Target, an HTH LuxR-type domain-containing protein from Chryseobacterium: MEERDLLILKCLANGLQINEIALSLQKENGISVSISTIEKRLNVIRKQFGAKTLFQLGIILKKKIYFRLPS

Starting binder, a nanobody (VHH): EVQLVESGGGLVQPGGSLRLSCTASGMPFSPYAMGWYRQAPGNQRELAATITFWGDIEYADSVKGRFTISRDKNTVYLQMNSLKPEDTAVYYCHLHRLLSSGSTRNYWGQGTQVTVSS

In silico complex, binder last:
Amino acid sequence: MEERDLLILKCLANGLQINEIALSLQKENGISVSISTIEKRLNVIRKQFGAKTLFQLGIILKKKIYFRLPS
Amino acid sequence: EVQLVESGGGLVQPGGSLRLSCTASGMPFSPYAMGWYRQAPGNQRELAATITFWGDIEYADSVKGRFTISRDKNTVYLQMNSLKPEDTAVYYCHLHRLLSSGSTRNYWGQGTQVTVSS
Repeated sequence: MEERDLLILKCLANGLQINEIALSLQKENGISVSISTIEKRLNVIRKQFGAKTLFQLGIILKKKIYFRLPS
Repeated sequence: EVQLVESGGGLVQPGGSLRLSCTASGMPFSPYAMGWYRQAPGNQRELAATITFWGDIEYADSVKGRFTISRDKNTVYLQMNSLKPEDTAVYYCHLHRLLSSGSTRNYWGQGTQVTVSS
């Protein structure tokens, strides 16, 4: 997973649509990336975490990150 | 690999303030959360504050309104105001990251002593 992937995931979690993610990365981070590339990266990440949809991916990532160290 | 360097602890009077910082080196390209756990003598280590990569923040009930967590790039800060003797503990920087395999990993700093005493 690359730094760009993390920024894409952050935008998605903040409710941005794919085209809005591309605009935000350019404006906020100076990263030029196509909508097609964002979709491909999200599909790869989704499959890596066993999610059937991007919504399910969001739930999985939030649960895994939000869950802190057990005792 | 990932290493956490903490600073900012010390001795302060009740009602005083301290600012802890923790910088992560060897930063992962993965989702993570950073925060602070604390351990008083005779007690279990407990969460004080955490901030996720997503910007979600959680505080222990005992510190809400007095402590503020923030992040600037790879550095997380804990502003501790209105300190009480009950806040006396070793404060540990913590990083929780999600690996590409789906597993999680935890990293701890060495701890910094905070002592609130008159």

Residues are numbered sequentially along each chain, not by an antibody scheme. The site combines nonpolar helical residues of the target (Leu6, Leu9, Phe49, Leu61, Ile65) with lysines (Lys10, Lys62, Lys64) and a loop carrying Tyr66 and Phe67. In the starting binder, CDR1 lies against the target's N-terminus, CDR2 covers Leu6, Lys10 and Ile65, and CDR3 reaches Phe49, Lys64 and Phe67.

All structures and binding effects here are computed, not measured, and may be mistaken. Each mutant is compared with the parent sequence, meaning the best design up to that point.

## Mutant 1: Y32H+F53V+S100G

Once Y32H+F53V+S100G is made, the binder is predicted to grip the target more tightly than the starting sequence does. In CDR2, Phe53 rests on the target's Leu6 and Lys10, whereas the smaller Val only grazes Leu6. Positions 32 (CDR1) and 100 (CDR3) make marginal contact before and after. Nearby, the binder's Pro31 gains the target's Phe49 and Leu61, although its Asp56 loses a salt bridge to Lys62. No single edit can be credited, and all three enter the parent sequence.

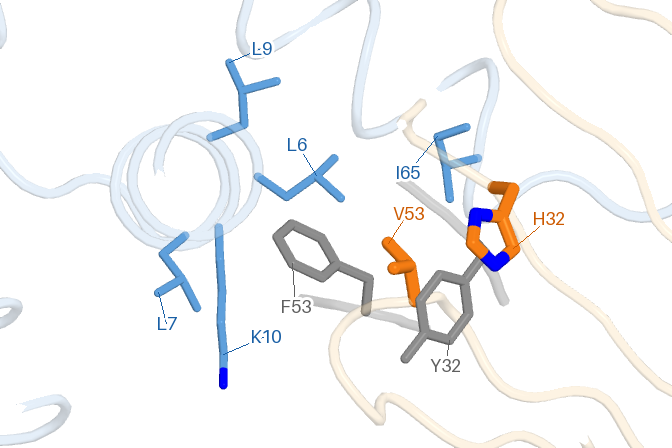
F53V and Y32H near the target's Leu6, Lys10 and Ile65, with old side chains gray, new ones orange and target residues blue. The close-ups each come from a single predicted structure, whose polar contacts are dashed; the text follows the consensus of the predictions, so the two can differ.

## Mutant 2: P31V+T52S+L99M

Given P31V+T52S+L99M, the binder is expected to bind much worse, and no reliable complex emerges. In the parent sequence, Pro31 of CDR1 nestles among the target's Met1, Leu6, Phe49, Leu61 and Ile65, and Thr52 of CDR2 meets Ile65 and Tyr66. Leu99 of CDR3 only brushes Phe49. Losing proline's rigid ring or threonine's methyl group could loosen the fit, but the effects cannot be separated.

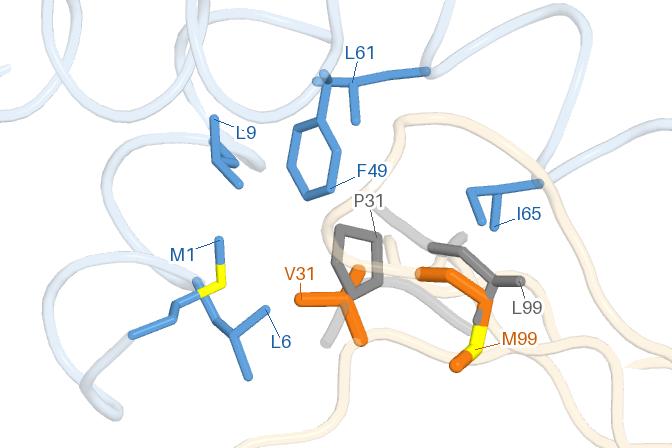
P31V and L99M overlaid on the parent pose, near the target's Leu6, Phe49 and Leu61.

## Mutant 3: L98W+G102D

The binder with L98W+G102D should, by prediction, bind far less avidly than the parent sequence. Leu98 in CDR3 sits against the target's Phe49, Ile60 and Lys64, while Gly102 skims Phe49 and Lys64. The mutant cannot be placed with confidence. Tryptophan may be too bulky for the leucine's niche, though the new aspartate could also contribute.

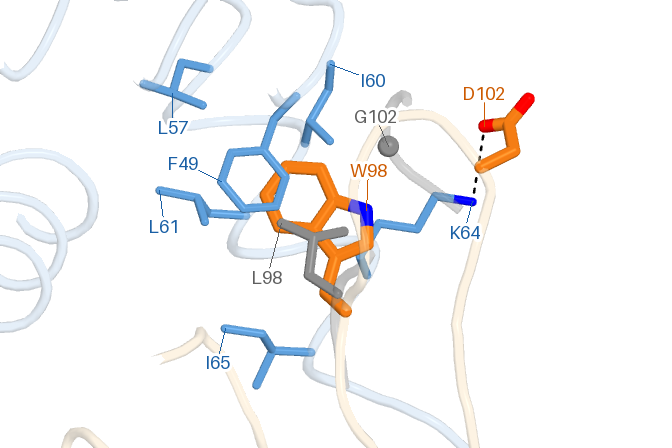
L98W and G102D beside the target's Phe49, Ile60, Leu61 and Lys64.

## Mutant 4: V53F+N106D

With V53F+N106D in place, the predicted grip is much tighter. The restored Phe53 spreads over the target's Leu6, Leu9 and Lys10, where Val hardly reached Leu6. An aromatic ring suits both leucines and the hydrocarbon stem of a lysine. In CDR3, Asp106 lies against the target's Phe67, while Asn had no lasting contact. The binder's Trp54 also gains a backbone hydrogen bond to the target's Asn14. Both edits are carried forward.

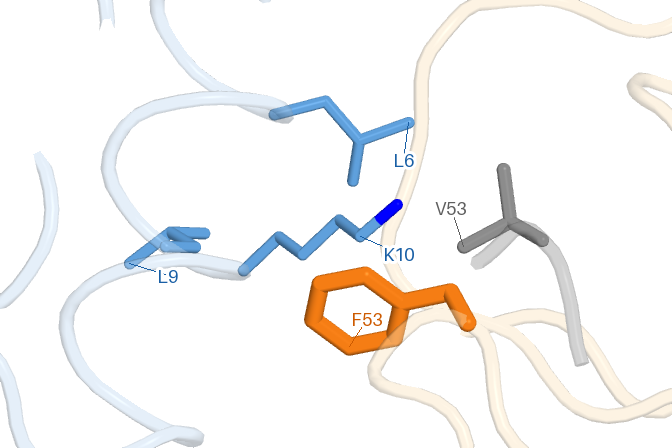
V53F against the target's Leu6, Leu9 and Lys10.

## Mutant 5: A33D

If the binder is given A33D, it is predicted to bind far worse. Ala33 in CDR1 lightly touches the target's Ile65, and with Asp the model finds no dependable pose. A larger, charged group is probably hard to accommodate beside this nonpolar residue.

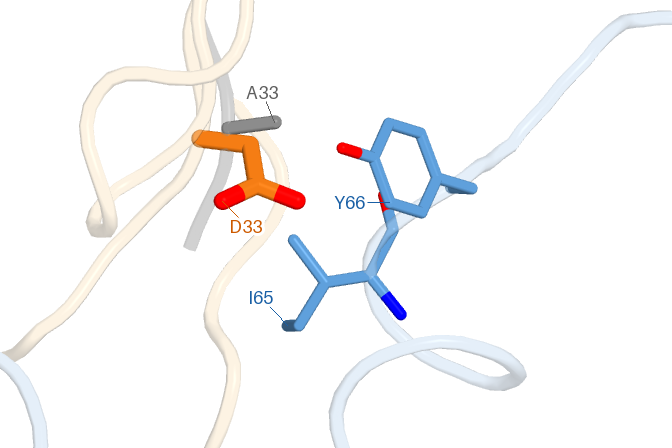
A33D overlaid on the parent pose, beside the target's Ile65 and Tyr66.

## Mutant 6: S30F+A33L

The S30F+A33L binder is expected to bind much less avidly than the parent sequence. Yet both CDR1 positions make fuller contact: Phe30 leans on the target's Met1 and Leu33 on Ile65, which Ser and Ala only brush. These contacts do not explain the loss, though crowding at position 33 would fit the previous mutant too.

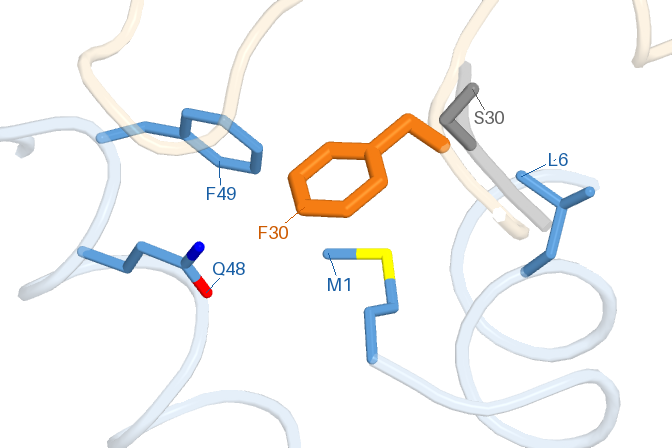
S30F near the target's Met1, Leu6, Gln48 and Phe49.

## Mutant 7: T52V

Once T52V is made, the binder is expected to hold the target far more loosely. Valine has nearly threonine's shape, with a methyl in place of the hydroxyl. It keeps the target's Ile65 but loses Tyr66, and the binder's Pro31 slips off Leu61 and Ile65. The hydroxyl may help set CDR2 in position.

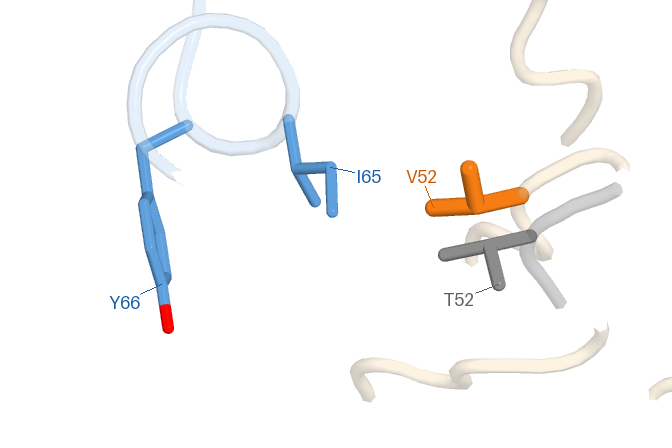
T52V beside the target's Ile65 and Tyr66.

## Mutant 8: R97I

Given R97I, the binder is predicted to bind about as well as before. Neither Arg nor Ile at this CDR3 position makes lasting contact with the target, which presumably explains why removing a charge matters so little. The parent sequence keeps Arg97.

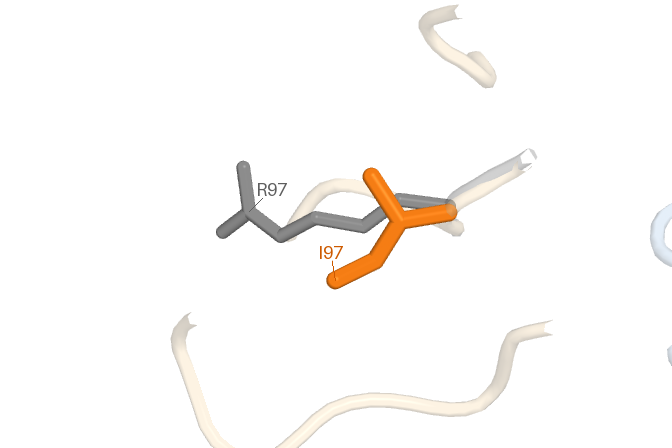
R97I, with no target residue close enough to be drawn.

## Mutant 9: H96D+G100S

As modelled, the binder with H96D+G100S should bind far less avidly, and its pose becomes uncertain. His96 in CDR3 hydrogen-bonds to the backbone of the target's Lys64 and lies against Ile65 and Phe67. Aspartate has no ring and normally cannot donate a hydrogen bond. It is the likelier cause, since Gly100 only skims the target's Gln48 and Phe49, and the starting binder already accommodates Ser there.

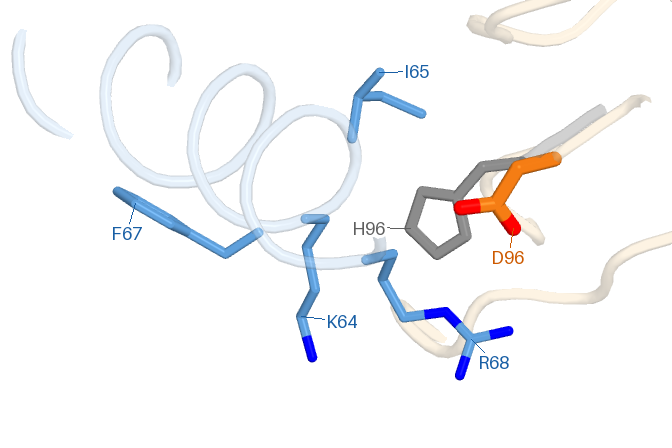
H96D near the target's Lys64, Ile65 and Phe67.

## Mutant 10: G102H

After G102H, the predicted grip is about as tight as that of the parent sequence. Gly102 makes a backbone hydrogen bond to the target's Lys64, which His merely grazes. Elsewhere, the binder's Ser101 gains a backbone hydrogen bond with the target's Gln48, and its Phe53 and Leu98 reach Ile65 and Leu61, respectively. Gains and losses may cancel, and the edit is not kept.

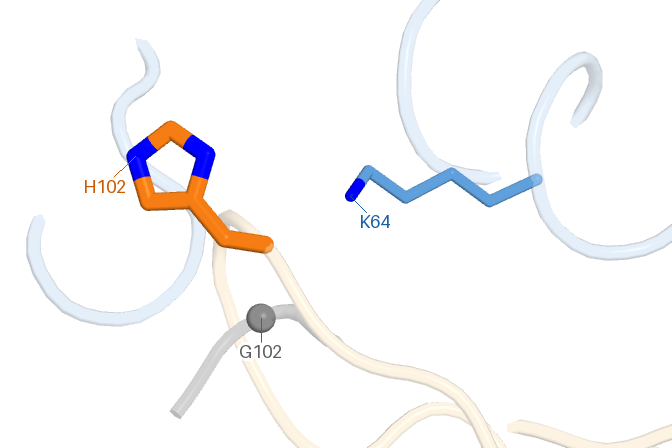
G102H beside the target's Lys64, with the old binder overlaid on the new pose.

## Mutant 11: G102S

If the binder is given G102S, it is predicted to bind better. Serine also gives up the hydrogen bond to the target's Lys64, and the binder's Phe53 and Leu98 again reach Ile65 and Leu61. In addition, framework Tyr37 gains the target's Phe67. The benefit seems indirect, perhaps through the shape of CDR3, and the contacts do not clearly show why Ser outperforms His. G102S joins the parent sequence.

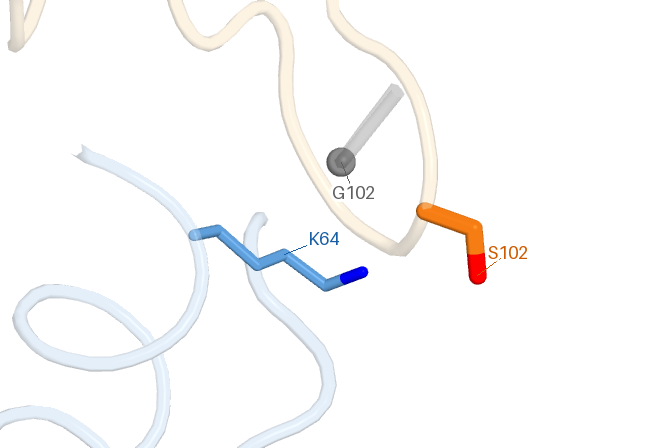
G102S beside the target's Lys64, with the old binder overlaid on the new pose.

## Mutant 12: D106N

The D106N binder is expected to bind about as avidly as the parent sequence. Asn rests on the target's Phe67 just as Asp does, so the charge appears dispensable. This reversal suggests that Phe53 supplies most of the gain in mutant 4. Asp106 stays.

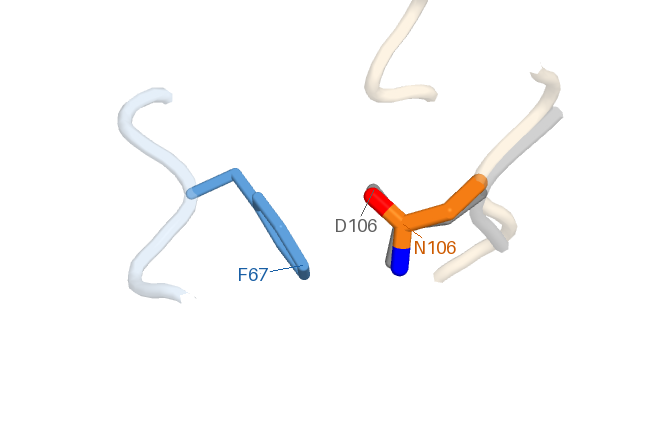
D106N against the target's Phe67.

## Mutant 13: H94Y

Once H94Y is made, the modelled grip is much looser. At the base of CDR3, both His and Tyr meet the target's Phe67, but with Tyr the binder's framework Trp108 loses that residue. The larger ring may disturb the aromatic cluster around Phe67.

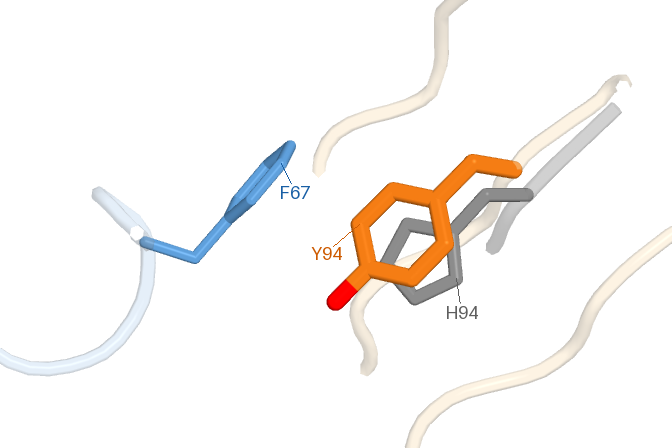
H94Y against the target's Phe67.

## Mutant 14: P31R+L98I

Given P31R+L98I, the binder is expected to bind far worse, with no trustworthy pose. The binder's Pro31 and Leu98 both press on the target's Phe49 and Leu61. Arginine brings a long, charged chain to this nonpolar patch, and isoleucine branches closer to the backbone than leucine. Either could spoil the fit.

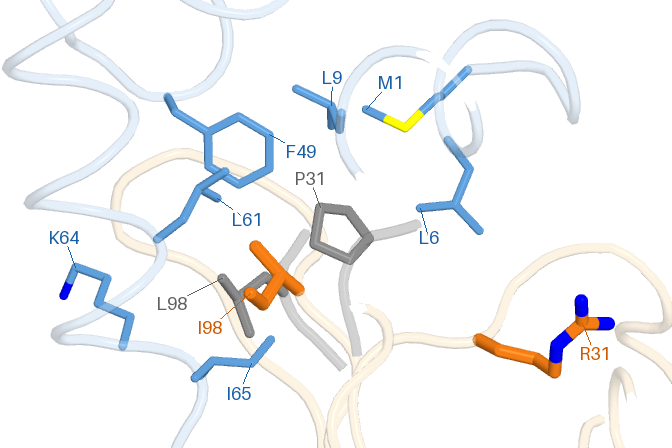
P31R and L98I overlaid on the parent pose, near the target's Phe49, Leu61 and Ile65.

## Mutant 15: A33V

The binder with A33V should, by prediction, bind much less avidly. Where Ala brushes the target's Ile65, Val presses on Tyr66, and the binder's Thr52 loses both residues. Together with the Asp and Leu mutants, this suggests that position 33 has little room beyond a methyl group.

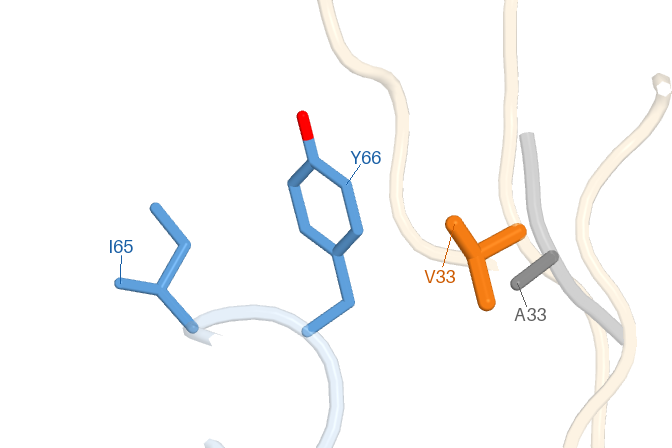
A33V beside the target's Ile65 and Tyr66.

## Mutant 16: L98H+G100Q

With L98H+G100Q, the binder is predicted to grip far more loosely, and no convincing complex forms. Histidine puts a polar ring where Leu98 fits among the target's Phe49, Leu61, Lys64 and Ile65, while glutamine adds bulk near Gln48. Every replacement of Leu98 so far fares badly, but always alongside another edit.

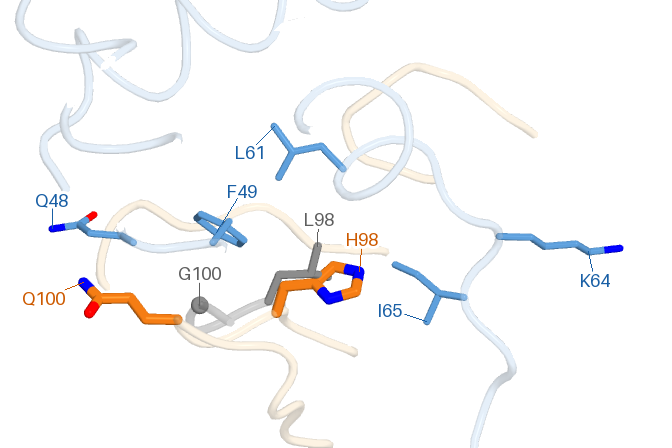
L98H and G100Q near the target's Gln48, Phe49, Leu61 and Lys64.

## Mutant 17: F53R

If the binder is given F53R, it is expected to bind much worse. Phe53 covers the target's Leu6, Leu9, Lys10 and Ile65, and the Arg mutant has no reliable pose. Arginine probably fits the nonpolar surface poorly and is repelled by Lys10, problems that the small, neutral Val avoids.

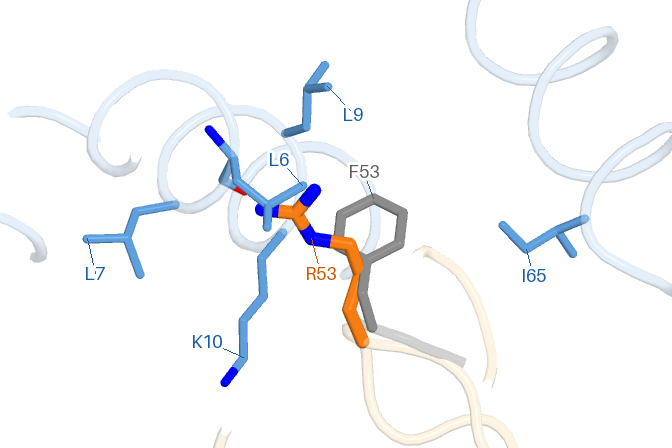
F53R overlaid on the parent pose, near the target's Leu6, Leu9, Lys10 and Ile65.

## Mutant 18: H94Q

As modelled, the H94Q binder should bind less avidly than the parent sequence, though the drop is milder than with Tyr. Gln fails to keep histidine's contact with the target's Phe67, and the binder's Tyr37 loses Phe67 and Leu69. The salt bridge from its Asp56 to the target's Lys62 also goes. A compact ring seems to fit here best.

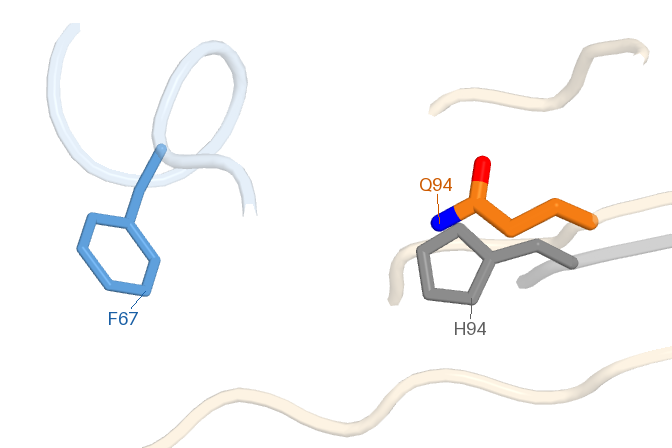
H94Q near the target's Phe67.

## The resulting design

The best design overall is mutant 11, which differs from the start by Y32H+S100G+G102S+N106D. It is predicted to bind far better than the starting binder, with a confidently modelled interface.

Final sequence: EVQLVESGGGLVQPGGSLRLSCTASGMPFSPHAMGWYRQAPGNQRELAATITFWGDIEYADSVKGRFTISRDKNTVYLQMNSLKPEDTAVYYCHLHRLLGSSSTRDYWGQGTQVTVSS

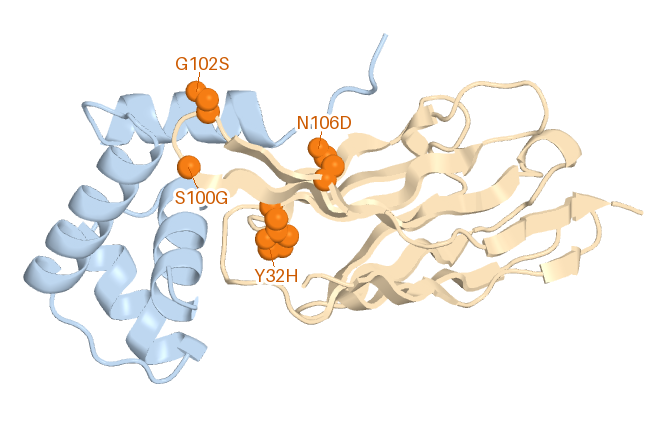
The whole final complex, with the target pale blue, the binder pale orange and side chains that differ from the start as orange spheres.

## What the target wants

The predictions favor close nonpolar packing over the target's helices. The binder's Phe53 supplies an aromatic ring for Leu6, Leu9 and Lys10, with its Trp54 covering Ala13, Lys62 and Ile65 and its Asp56 pairing with Lys62. Binder residues Pro31 and Leu98 share the target's Phe49 and Leu61 and are best retained, although neither is tested alone.

Beside the target's Ile65 and Tyr66, the models prefer a tiny Ala33 and the hydroxyl-bearing Thr52. The target's Phe67 is best met by the compact rings of His94 and His96, flanked by framework Tyr37 and Trp108, with His96 also bonding to the backbone of the target's Lys64. Serine is favored at binder position 102, while positions 97 and 106 tolerate the changes of charge tried.

The predictions argue against enlarging binder positions 33 and 94, removing the hydroxyl at 52, and placing charge against the nonpolar surface, especially a positive charge near the target's Lys10.